Nanobody design against a Janthinobacterium HPt domain

The target was the HPt domain-containing protein of Janthinobacterium sp. AD80.

Target sequence (possibly one domain of the protein): MFGEDRLVQGEILALFVAETRDRLAGIAHALRYARMASARVLEQEIFDTSTALGLVQLRQLSGAAVHASFNNDIEAQRRLHADLLMALEVLSSAVTQLQQPQLYEDRRRDTESQR

Starting nanobody, numbered sequentially along the chain: QVQLQESGGGLVQAGGSLTLSCAVSGLTLDDYTMGWFRQAPGKEREFVAAILGDSDYTYYTDSVKGRFTISRDNAKNTVFLQMNSLKPEDTAVYYCAAADLYLLIPLSTADYYSYWGQGTQVTVSS

This is the structural model for those sequences.
């Protein structure tokens, strides 16, 4: 999907993580005030972007959340929101590892073998 | 070619149980939302239950909640409706239906389901 450039892939995923974190905060606010249509818009955005990026778990969870919003299923919404937060944290950790300066520094130092 | 074929209907006394099956060919359950609808004589078709093909999310109409369980076996490409504590009001023709999983639409609206089975009769006697 993303050519051979791991740095570009990492930047795209980091942007997704930041945007999705903001959307999940907005969803939490909407659920607090029982504004299901507002939550559904944000859940749909997570579904669309996770589908485009091939992030299967986030796609599956956000799709279920959209359905729960249509059904006014507040208990499922709360569970799915927590599951989405968990899944995003897993992805966030993976993205941070791709961008870890220490791993990059170690690889760079090996390549630069001082002579 | 998509085909949905229901089975397991029949005559049962009130309080009894039945399991309906929907054998599916021509599509993979992973990509679809599966639903059960029913139609009693003289009434419009009504939603009973739905299950997403790629997650554990299920949804039930209020009148069957706690008594009916929808499930799926993707290896057999089959959807089930376990019906317990049956009441005469559950008497209807039961239809299996499929909708594209990527269309995020209300699960209870029959118009959004693209494929339908022929139905199986469930009759609950008092």
């Amino acid at each position: 999907m993303f050519g051979e450039d791991r740095l570009v892939q990492g930047e795209i995923l980091a942007l997704f993580v930041a945007e999705t974190r903001d959307r999940l905060a907005g969803i939490a606010h909407a659920l607090r005030y029982a504004r299901m249509a507002s939550a559904r818009v944000l859940e749909q955005e997570i579904f669309d972007t996770s589908t485009a990026l091939g992030l299967v778990q986030l796609r599956q969870l956000s799709g279920a959340a959209v359905h729960a919003s249509f059904n006014n299923d507040i208990e499922a919404q709360r569970r799915l929101h927590a599951d989405l937060l968990m899944a995003l944290e897993v992805l966030s950790s993976a993205v941070t590892q791709l961008q870890q300066p220490q791993l990059y520094e170690d690889r760079r130092r090996d390549t630069e073998s001082q002579r | 070619q998509v085909q949905l074929q229901e089975s397991g209907g029949g005559l049962v006394q009130a309080g009894g149980s039945l399991t309906l099956s929907c054998a599916v060919s021509g599509l993979t359950l992973d990509d679809y939302t599966m639903g059960w609808f029913r139609q009693a004589p003289g009434k419009e078709r009504e939603f009973v239950a739905a299950i997403l093909g790629d997650s554990d999310y299920t949804y039930y109409t209020d009148s069957v909640k706690g008594r009916f369980t929808i499930s799926r076996d993707n290896a057999k490409n089959t959807v089930f409706l376990q019906m317990n504590s049956l009441k005469p009001e559950d008497t209807a023709v039961y239809y299996c239906a499929a909708a594209d999983l990527y269309l995020l639409i209300p699960l209870s609206t029959a118009d959004y389901y693209s494929y339908w089975g022929q139905g199986t009769q469930v009759t609950v006697s008092s």

All structures and all gains or losses in binding described here were computed, and none was checked by experiment.

Candidate 1. P106S+L107R changed neighbouring residues in the nanobody's CDR3, where Pro106 rested against the target's Phe70 and Leu107 against its His67. The candidate ranked far worse than the starting sequence, which remained the working design. It could not be placed reliably on the target. Losing proline's rigidity or replacing leucine with a charged side chain could each have disturbed the loop, but their effects were not separated.

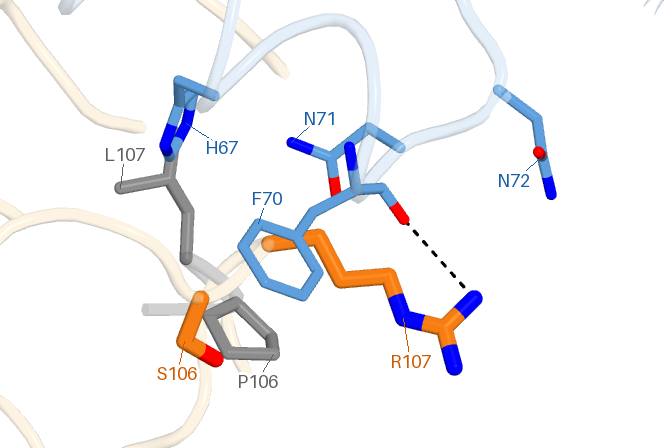
P106S+L107R near target His67, Phe70, Asn71 and Asn72, with old side chains in gray, new ones in orange and target residues in blue. These views use one predicted model apiece and draw its polar contacts as dashes; the description keeps to bonds found in a majority of the models.

Candidate 2. Y57R replaced a CDR2 tyrosine that lay across the target's Ala64, His67, Ala68 and Ala76 and hydrogen-bonded to its Asn71 and Asp73. The modelled interaction became much weaker, and the substitution was dropped. No dependable binding geometry emerged. Although arginine could in principle pair with Asp73, a flexible, charged chain was probably a poor cover for this alanine-rich surface.

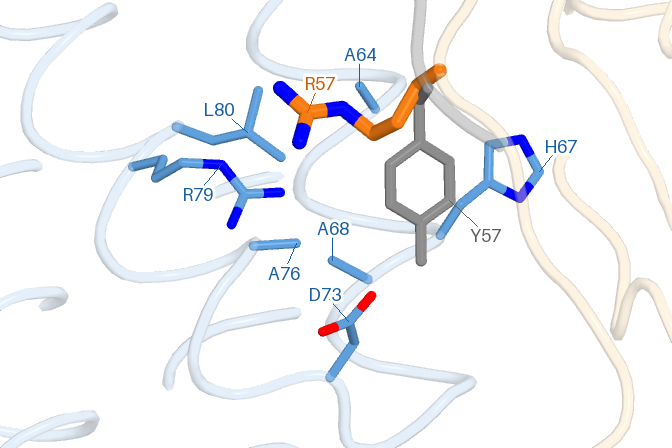
Y57R, overlaid on the earlier design's pose, near target Ala64, His67, Ala68 and Asp73.

Candidate 3. Y59F+L103Y paired a change at CDR2 Tyr59, which touched the target's Asn71, with one at CDR3 Leu103, which only grazed its His67. Together they were predicted to destabilize the complex severely and were not kept. The binder's position became uncertain. The cause could have been the missing hydroxyl at position 59, the extra bulk at 103, or both.

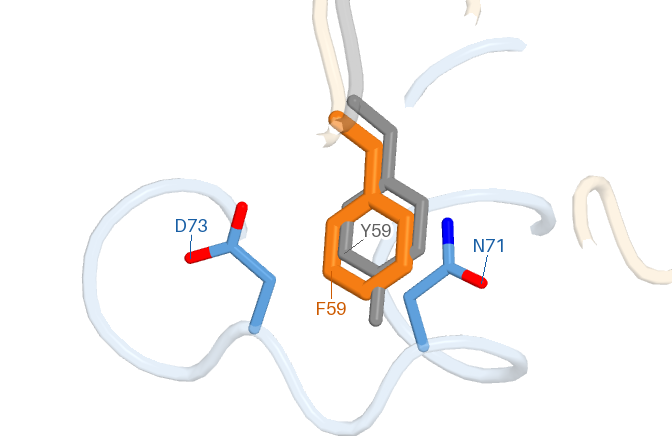
The Y59F substitution beside target Asn71 and Asp73.

Candidate 4. Y102N altered the CDR3 tyrosine that sat against the target's Phe47, Thr51 and Arg59 and also hydrogen-bonded to that arginine. This ranked far below the working design, and no trustworthy pose was found. Asparagine can form hydrogen bonds, but it probably lacked the reach and broad aromatic face needed to span this patch.

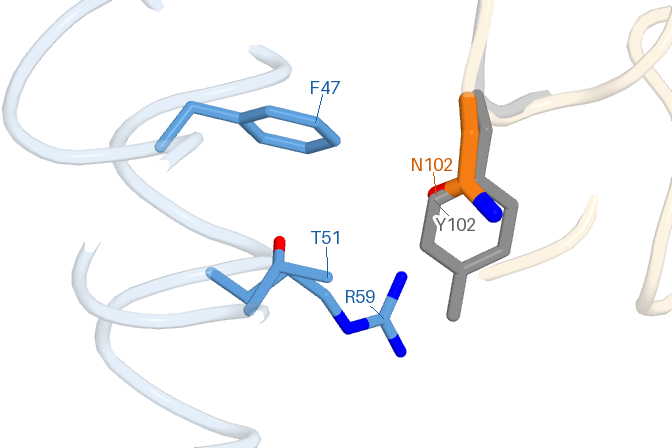
Y102N with target Phe47, Thr51 and Arg59.

Candidate 5. Y59K put lysine in place of the binder's Tyr59, whose ring leaned on the target's Asn71. The predicted interaction weakened sharply, so tyrosine stayed. With the docking unresolved, no new contacts could be assigned. A long, positively charged side chain may have been a poor partner for the neutral amide of Asn71.

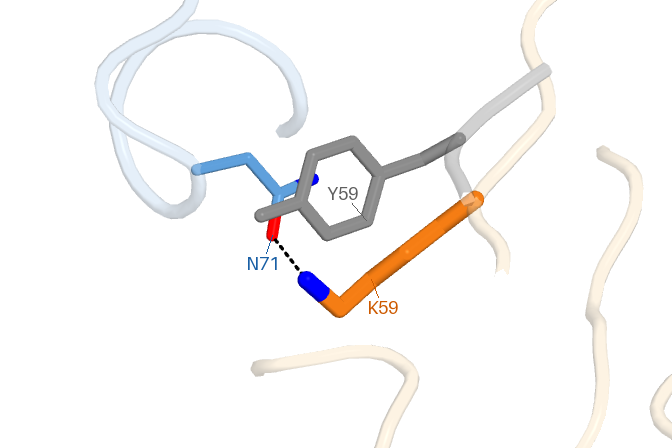
Y59K next to target Asn71.

Candidate 6. Y57L exchanged the binder tyrosine covering the target's Ala64, His67, Ala68 and Ala76 for leucine. A large destabilization of the complex was predicted, and the candidate was set aside without a reliable pose. Hydrophobic character alone was evidently insufficient. Leucine is shorter than tyrosine, has no flat ring and could not have supplied the hydrogen bonds to target Asn71 and Asp73.

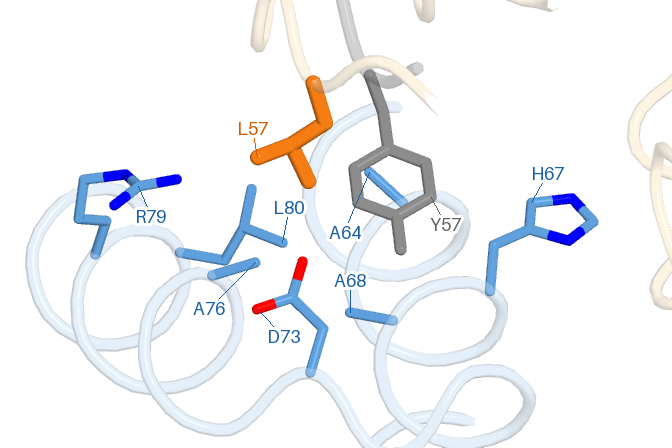
Y57L among target Ala64, His67, Ala68, Asp73 and Ala76.

Candidate 7. D54A removed the carboxylate of CDR2 Asp54. That residue formed a salt bridge with the target's Arg59 and lay against its Gln60, with which it shared a backbone hydrogen bond. The candidate ranked much worse, and its placement was uncertain. Alanine could in principle preserve a backbone bond, so the lost charge pairing was the likelier explanation.

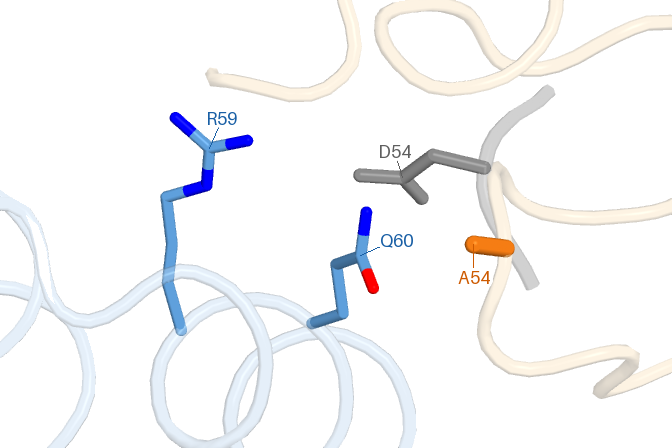
D54A beside target Arg59 and Gln60.

Candidate 8. D54S placed a small polar residue at the same binder position, where aspartate engaged the target's Arg59 and Gln60. The modelled interaction was far weaker, and Asp54 was retained. No well-defined complex was obtained. A neutral hydroxyl apparently could not stand in for the carboxylate, supporting the idea that this site favored a negative charge.

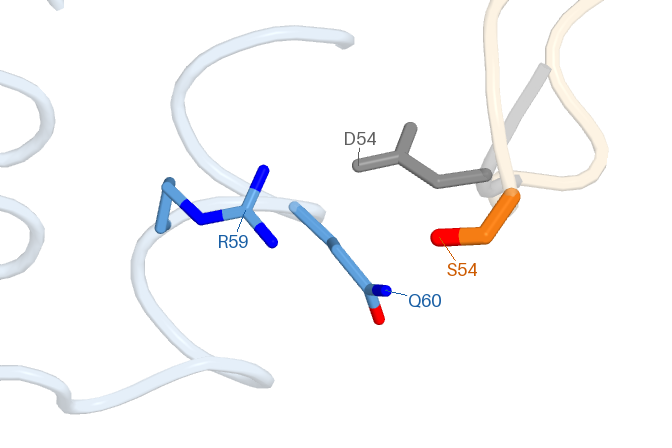
D54S, superimposed on the earlier design's pose, with target Arg59 and Gln60.

Candidate 9. Y57N substituted a small amide for the binder's Tyr57, which covered the target surface around Ala64, His67 and Ala68 and bonded to Asn71 and Asp73. The ranking fell steeply, and the binding mode could not be established. With charged, aliphatic and polar replacements all faring badly, the size and shape of the aromatic side chain seemed to matter most.

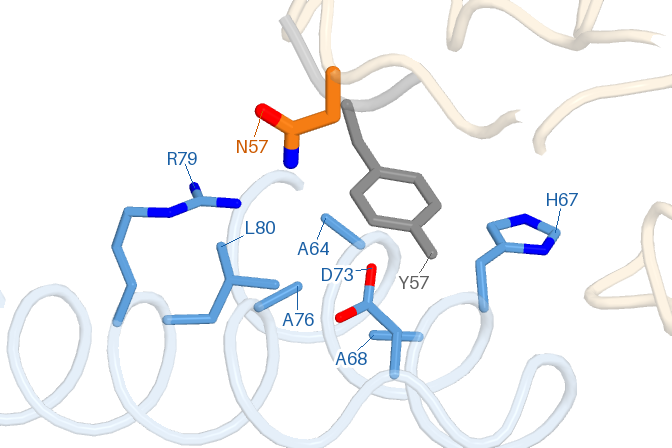
Y57N near target Ala64, His67, Ala68, Asp73 and Ala76.

Candidate 10. Y102D introduced an acid where the binder's Tyr102 met the target's Phe47, Thr51 and Arg59. It was predicted to destabilize the complex, leaving the working design unchanged. The pose was again unreliable. The drop was milder than with asparagine, perhaps because of attraction to Arg59, but neither short side chain seemed able to replace the ring against Phe47 and Thr51.

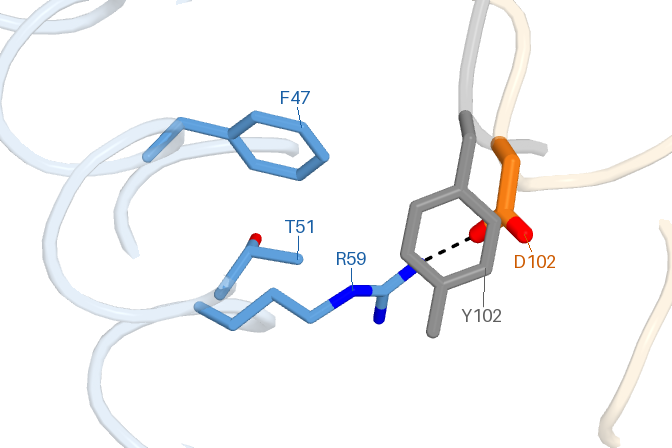
Y102D facing target Phe47, Thr51 and Arg59.

Candidate 11. L104I moved the branch point of a CDR3 side chain that nestled among the target's Phe47, Gly63, Val66 and His67. The modelled interaction got stronger, and this became the working design. Ile104 kept Val66 and His67 but traded Phe47 and Gly63 for Phe70. The backbone hydrogen bond to target His67 passed from binder Ile105 to Leu101, and binder Tyr57 and Tyr59 both came against target Asp73. Meanwhile Tyr57 lost its bond to target Asn71, and Tyr102 stopped resting on target Arg59. The gain may have come from this wider resettling rather than from isoleucine's own fit.

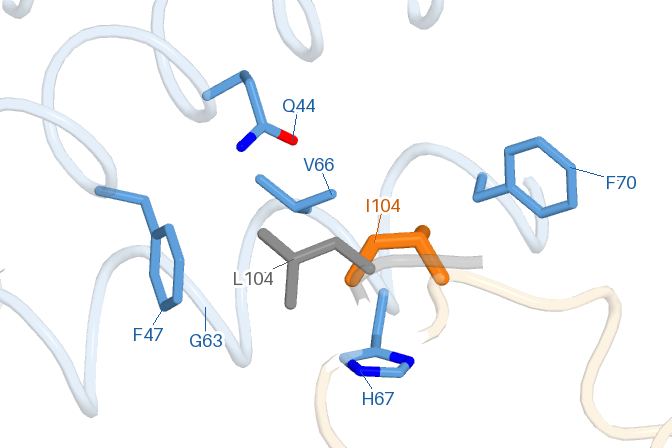
L104I among target Phe47, Gly63, Val66, His67 and Phe70.

Candidate 12. I105G removed the side chain of CDR3 Ile105, which in the working design made a backbone hydrogen bond to the target's Asn71. The candidate ranked worse and was not adopted. Gly105 bonded through the backbone to target His67 instead. Binder Leu107 and Tyr112 also met His67, and Tyr102 returned to target Arg59, while Leu101 lost its bond to His67 and Tyr57 its packing against target Asp73. Glycine seemed to undo much of the arrangement that had accompanied Ile104, which may have been the cost in this setting.

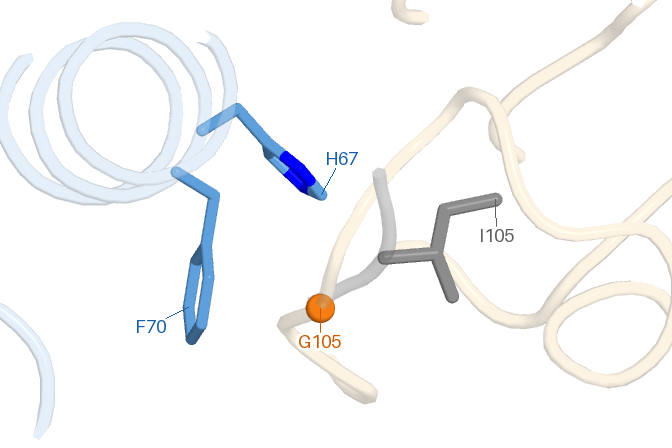
I105G beside target His67 and Phe70.

Candidate 13. Y59Q replaced the binder's Tyr59, by then in contact with both Asn71 and Asp73 of the target. The predicted interaction weakened, and the working design kept its tyrosine. Gln59 made only glancing contact with Asn71. In this pose, it apparently gave up the ring's packing without gaining a hydrogen bond in return.

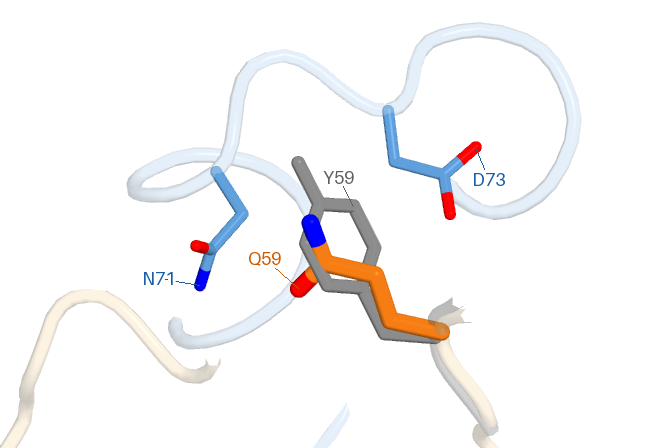
Y59Q near target Asn71 and Asp73.

Candidate 14. L52F+I105G enlarged CDR2 Leu52, which touched the target's Ala64 and His67, and trimmed Ile105, the backbone partner of target Asn71. The pair was predicted to destabilize the complex and was discarded. Phe52 additionally reached target Gly63, and Gly105 bonded to His67. Other contacts shifted too: binder Ile104 gained target Phe47 and Tyr57 regained its bond to Asn71, but the salt bridge between binder Asp54 and target Arg59 disappeared. Because that loss had not occurred with I105G alone, the larger ring may have displaced CDR2.

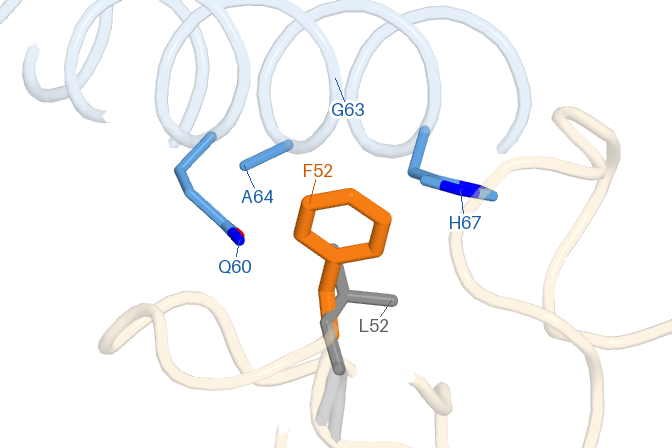
The L52F substitution with target Gln60, Gly63, Ala64 and His67.

Candidate 15. L52F+Y59Q combined CDR2 changes at Leu52, next to the target's Ala64 and His67, and Tyr59, next to its Asn71 and Asp73. This ranked far worse than the working design and yielded no credible pose. Y59Q alone had been less damaging in the same background, suggesting that phenylalanine added a penalty, possibly by crowding the target helix.

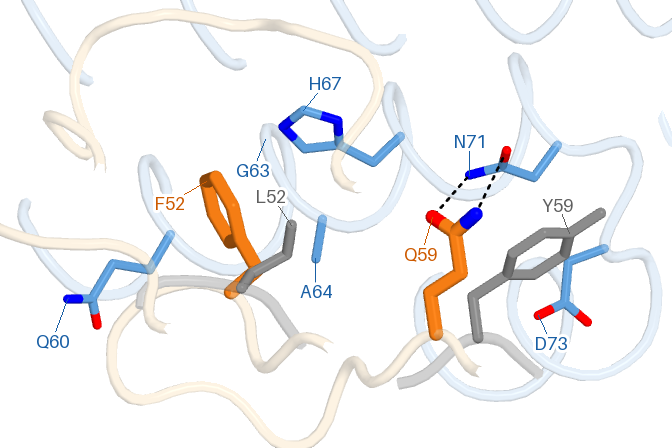
L52F+Y59Q near target Ala64, His67, Asn71 and Asp73.

Candidate 16. I104L+I105G changed the adjacent CDR3 isoleucines. Ile104 touched the target's Val66, His67 and Phe70, and Ile105 made a backbone bond to its Asn71. The combination was predicted to stabilize the complex and became the working design. Leu104 returned to Phe47, Gly63, Val66 and His67, while Gly105 bonded to His67. The surrounding contacts shifted as in candidate 12, including those of binder Leu107 and Tyr112 with target His67. That candidate differed only at position 104, so leucine was preferred beside glycine, perhaps because it reached Phe47 and Gly63. The new design also differed from the start only by I105G, so glycine helped beside leucine, possibly by letting the loop settle more freely.

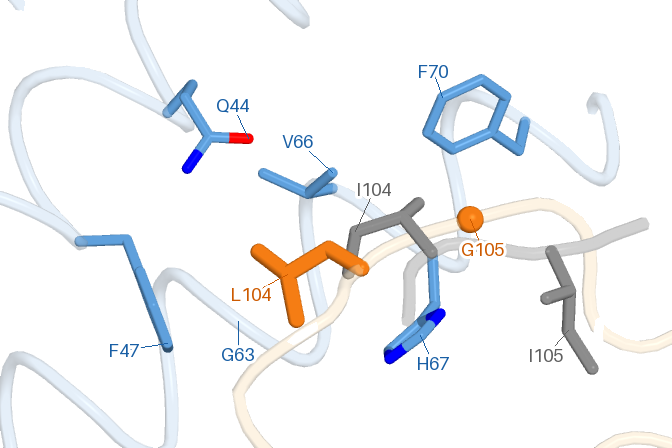
I104L+I105G among target Phe47, Gly63, Val66, His67 and Phe70.

Candidate 17. Y57F+Y59K altered both CDR2 tyrosines at the interface. Tyr57 covered the target's Ala64, His67, Ala68, Ala76 and Leu80 and hydrogen-bonded to Asn71 and Asp73. Tyr59 lay against those last two residues and bonded to the Asn71 backbone. The modelled interaction got much weaker, so neither substitution was kept. The binder could not be positioned with confidence. Since Y59K had already fared badly alone in the starting design, the result did not establish whether Tyr57 needed its hydroxyl.

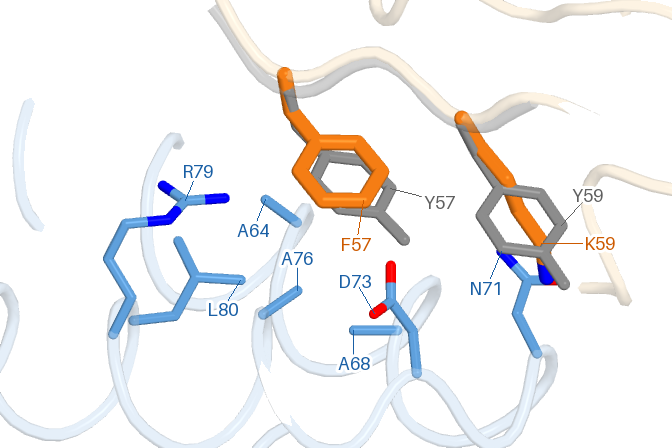
Y57F+Y59K, laid over the earlier design's pose, near target Ala64, Ala68, Asn71, Asp73 and Leu80.

Candidate 18. Y59Q was applied to the working design carrying Leu104 and Gly105, in which Tyr59 touched the target's Asn71 and Asp73 and bonded to the Asn71 backbone. It ranked better and was carried forward. Gln59 both rested against Asn71 and hydrogen-bonded to it, although binder Tyr57 lost its bond to target Asp73 and Tyr112 left target His67. The contrast with candidate 13 suggested that glutamine helped only when the CDR3 sequence allowed a pose that brought the two amides together.

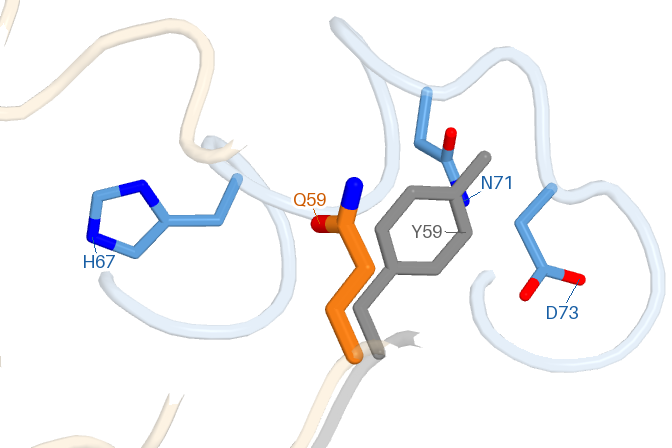
Y59Q with target His67, Asn71 and Asp73.

Candidate 18 was the best design overall. It differed from the starting nanobody by Y59Q+I105G, ranked far better and had a confidently predicted interface.

Final sequence: QVQLQESGGGLVQAGGSLTLSCAVSGLTLDDYTMGWFRQAPGKEREFVAAILGDSDYTQYTDSVKGRFTISRDNAKNTVFLQMNSLKPEDTAVYYCAAADLYLLGPLSTADYYSYWGQGTQVTVSS

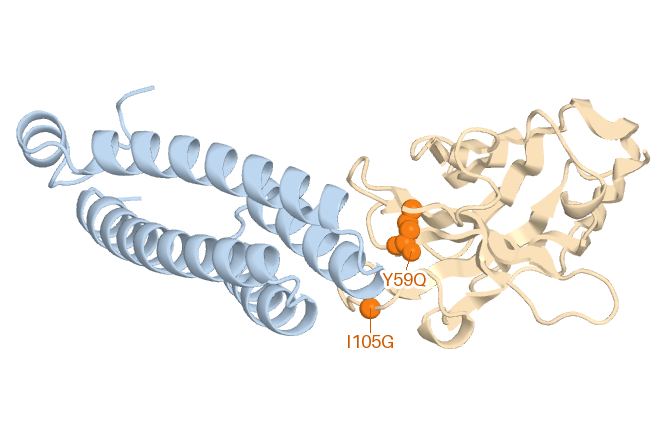
The final complex, with the target in pale blue, the binder in pale orange and the side chains changed from the start as orange spheres.

The predictions favored a binder that gripped the target's helical face around His67 with both CDR2 and CDR3. In CDR2, they favored an acid at position 54 to pair with target Arg59, and tyrosine at 57 to cover target Ala64, His67, Ala68 and Leu80. The hydrogen bonds of Tyr57 were absent from the final model, which pointed to the ring as its main contribution. Leucine suited position 52, against target Ala64 and His67. Glutamine was preferred at binder position 59 when it could bond to target Asn71.

In CDR3, the predictions favored tyrosine at 102 over target Phe47, Thr51 and Arg59, and a branched hydrophobic residue at 104 against Val66 and His67. The best arrangement was Leu104 followed by Gly105, whose backbone bonded to His67. Binder Pro106 and Leu107 completed the contact with target Phe70 and His67, though they had only been changed together.

The predictions argued against small neutral residues at binder position 54, non-aromatic residues at 57, short polar ones at 102, lysine at 59 and probably extra bulk at 52. Choices at 59, 104 and 105 were best judged together, because the same substitution could raise or lower the predicted stability depending on the others.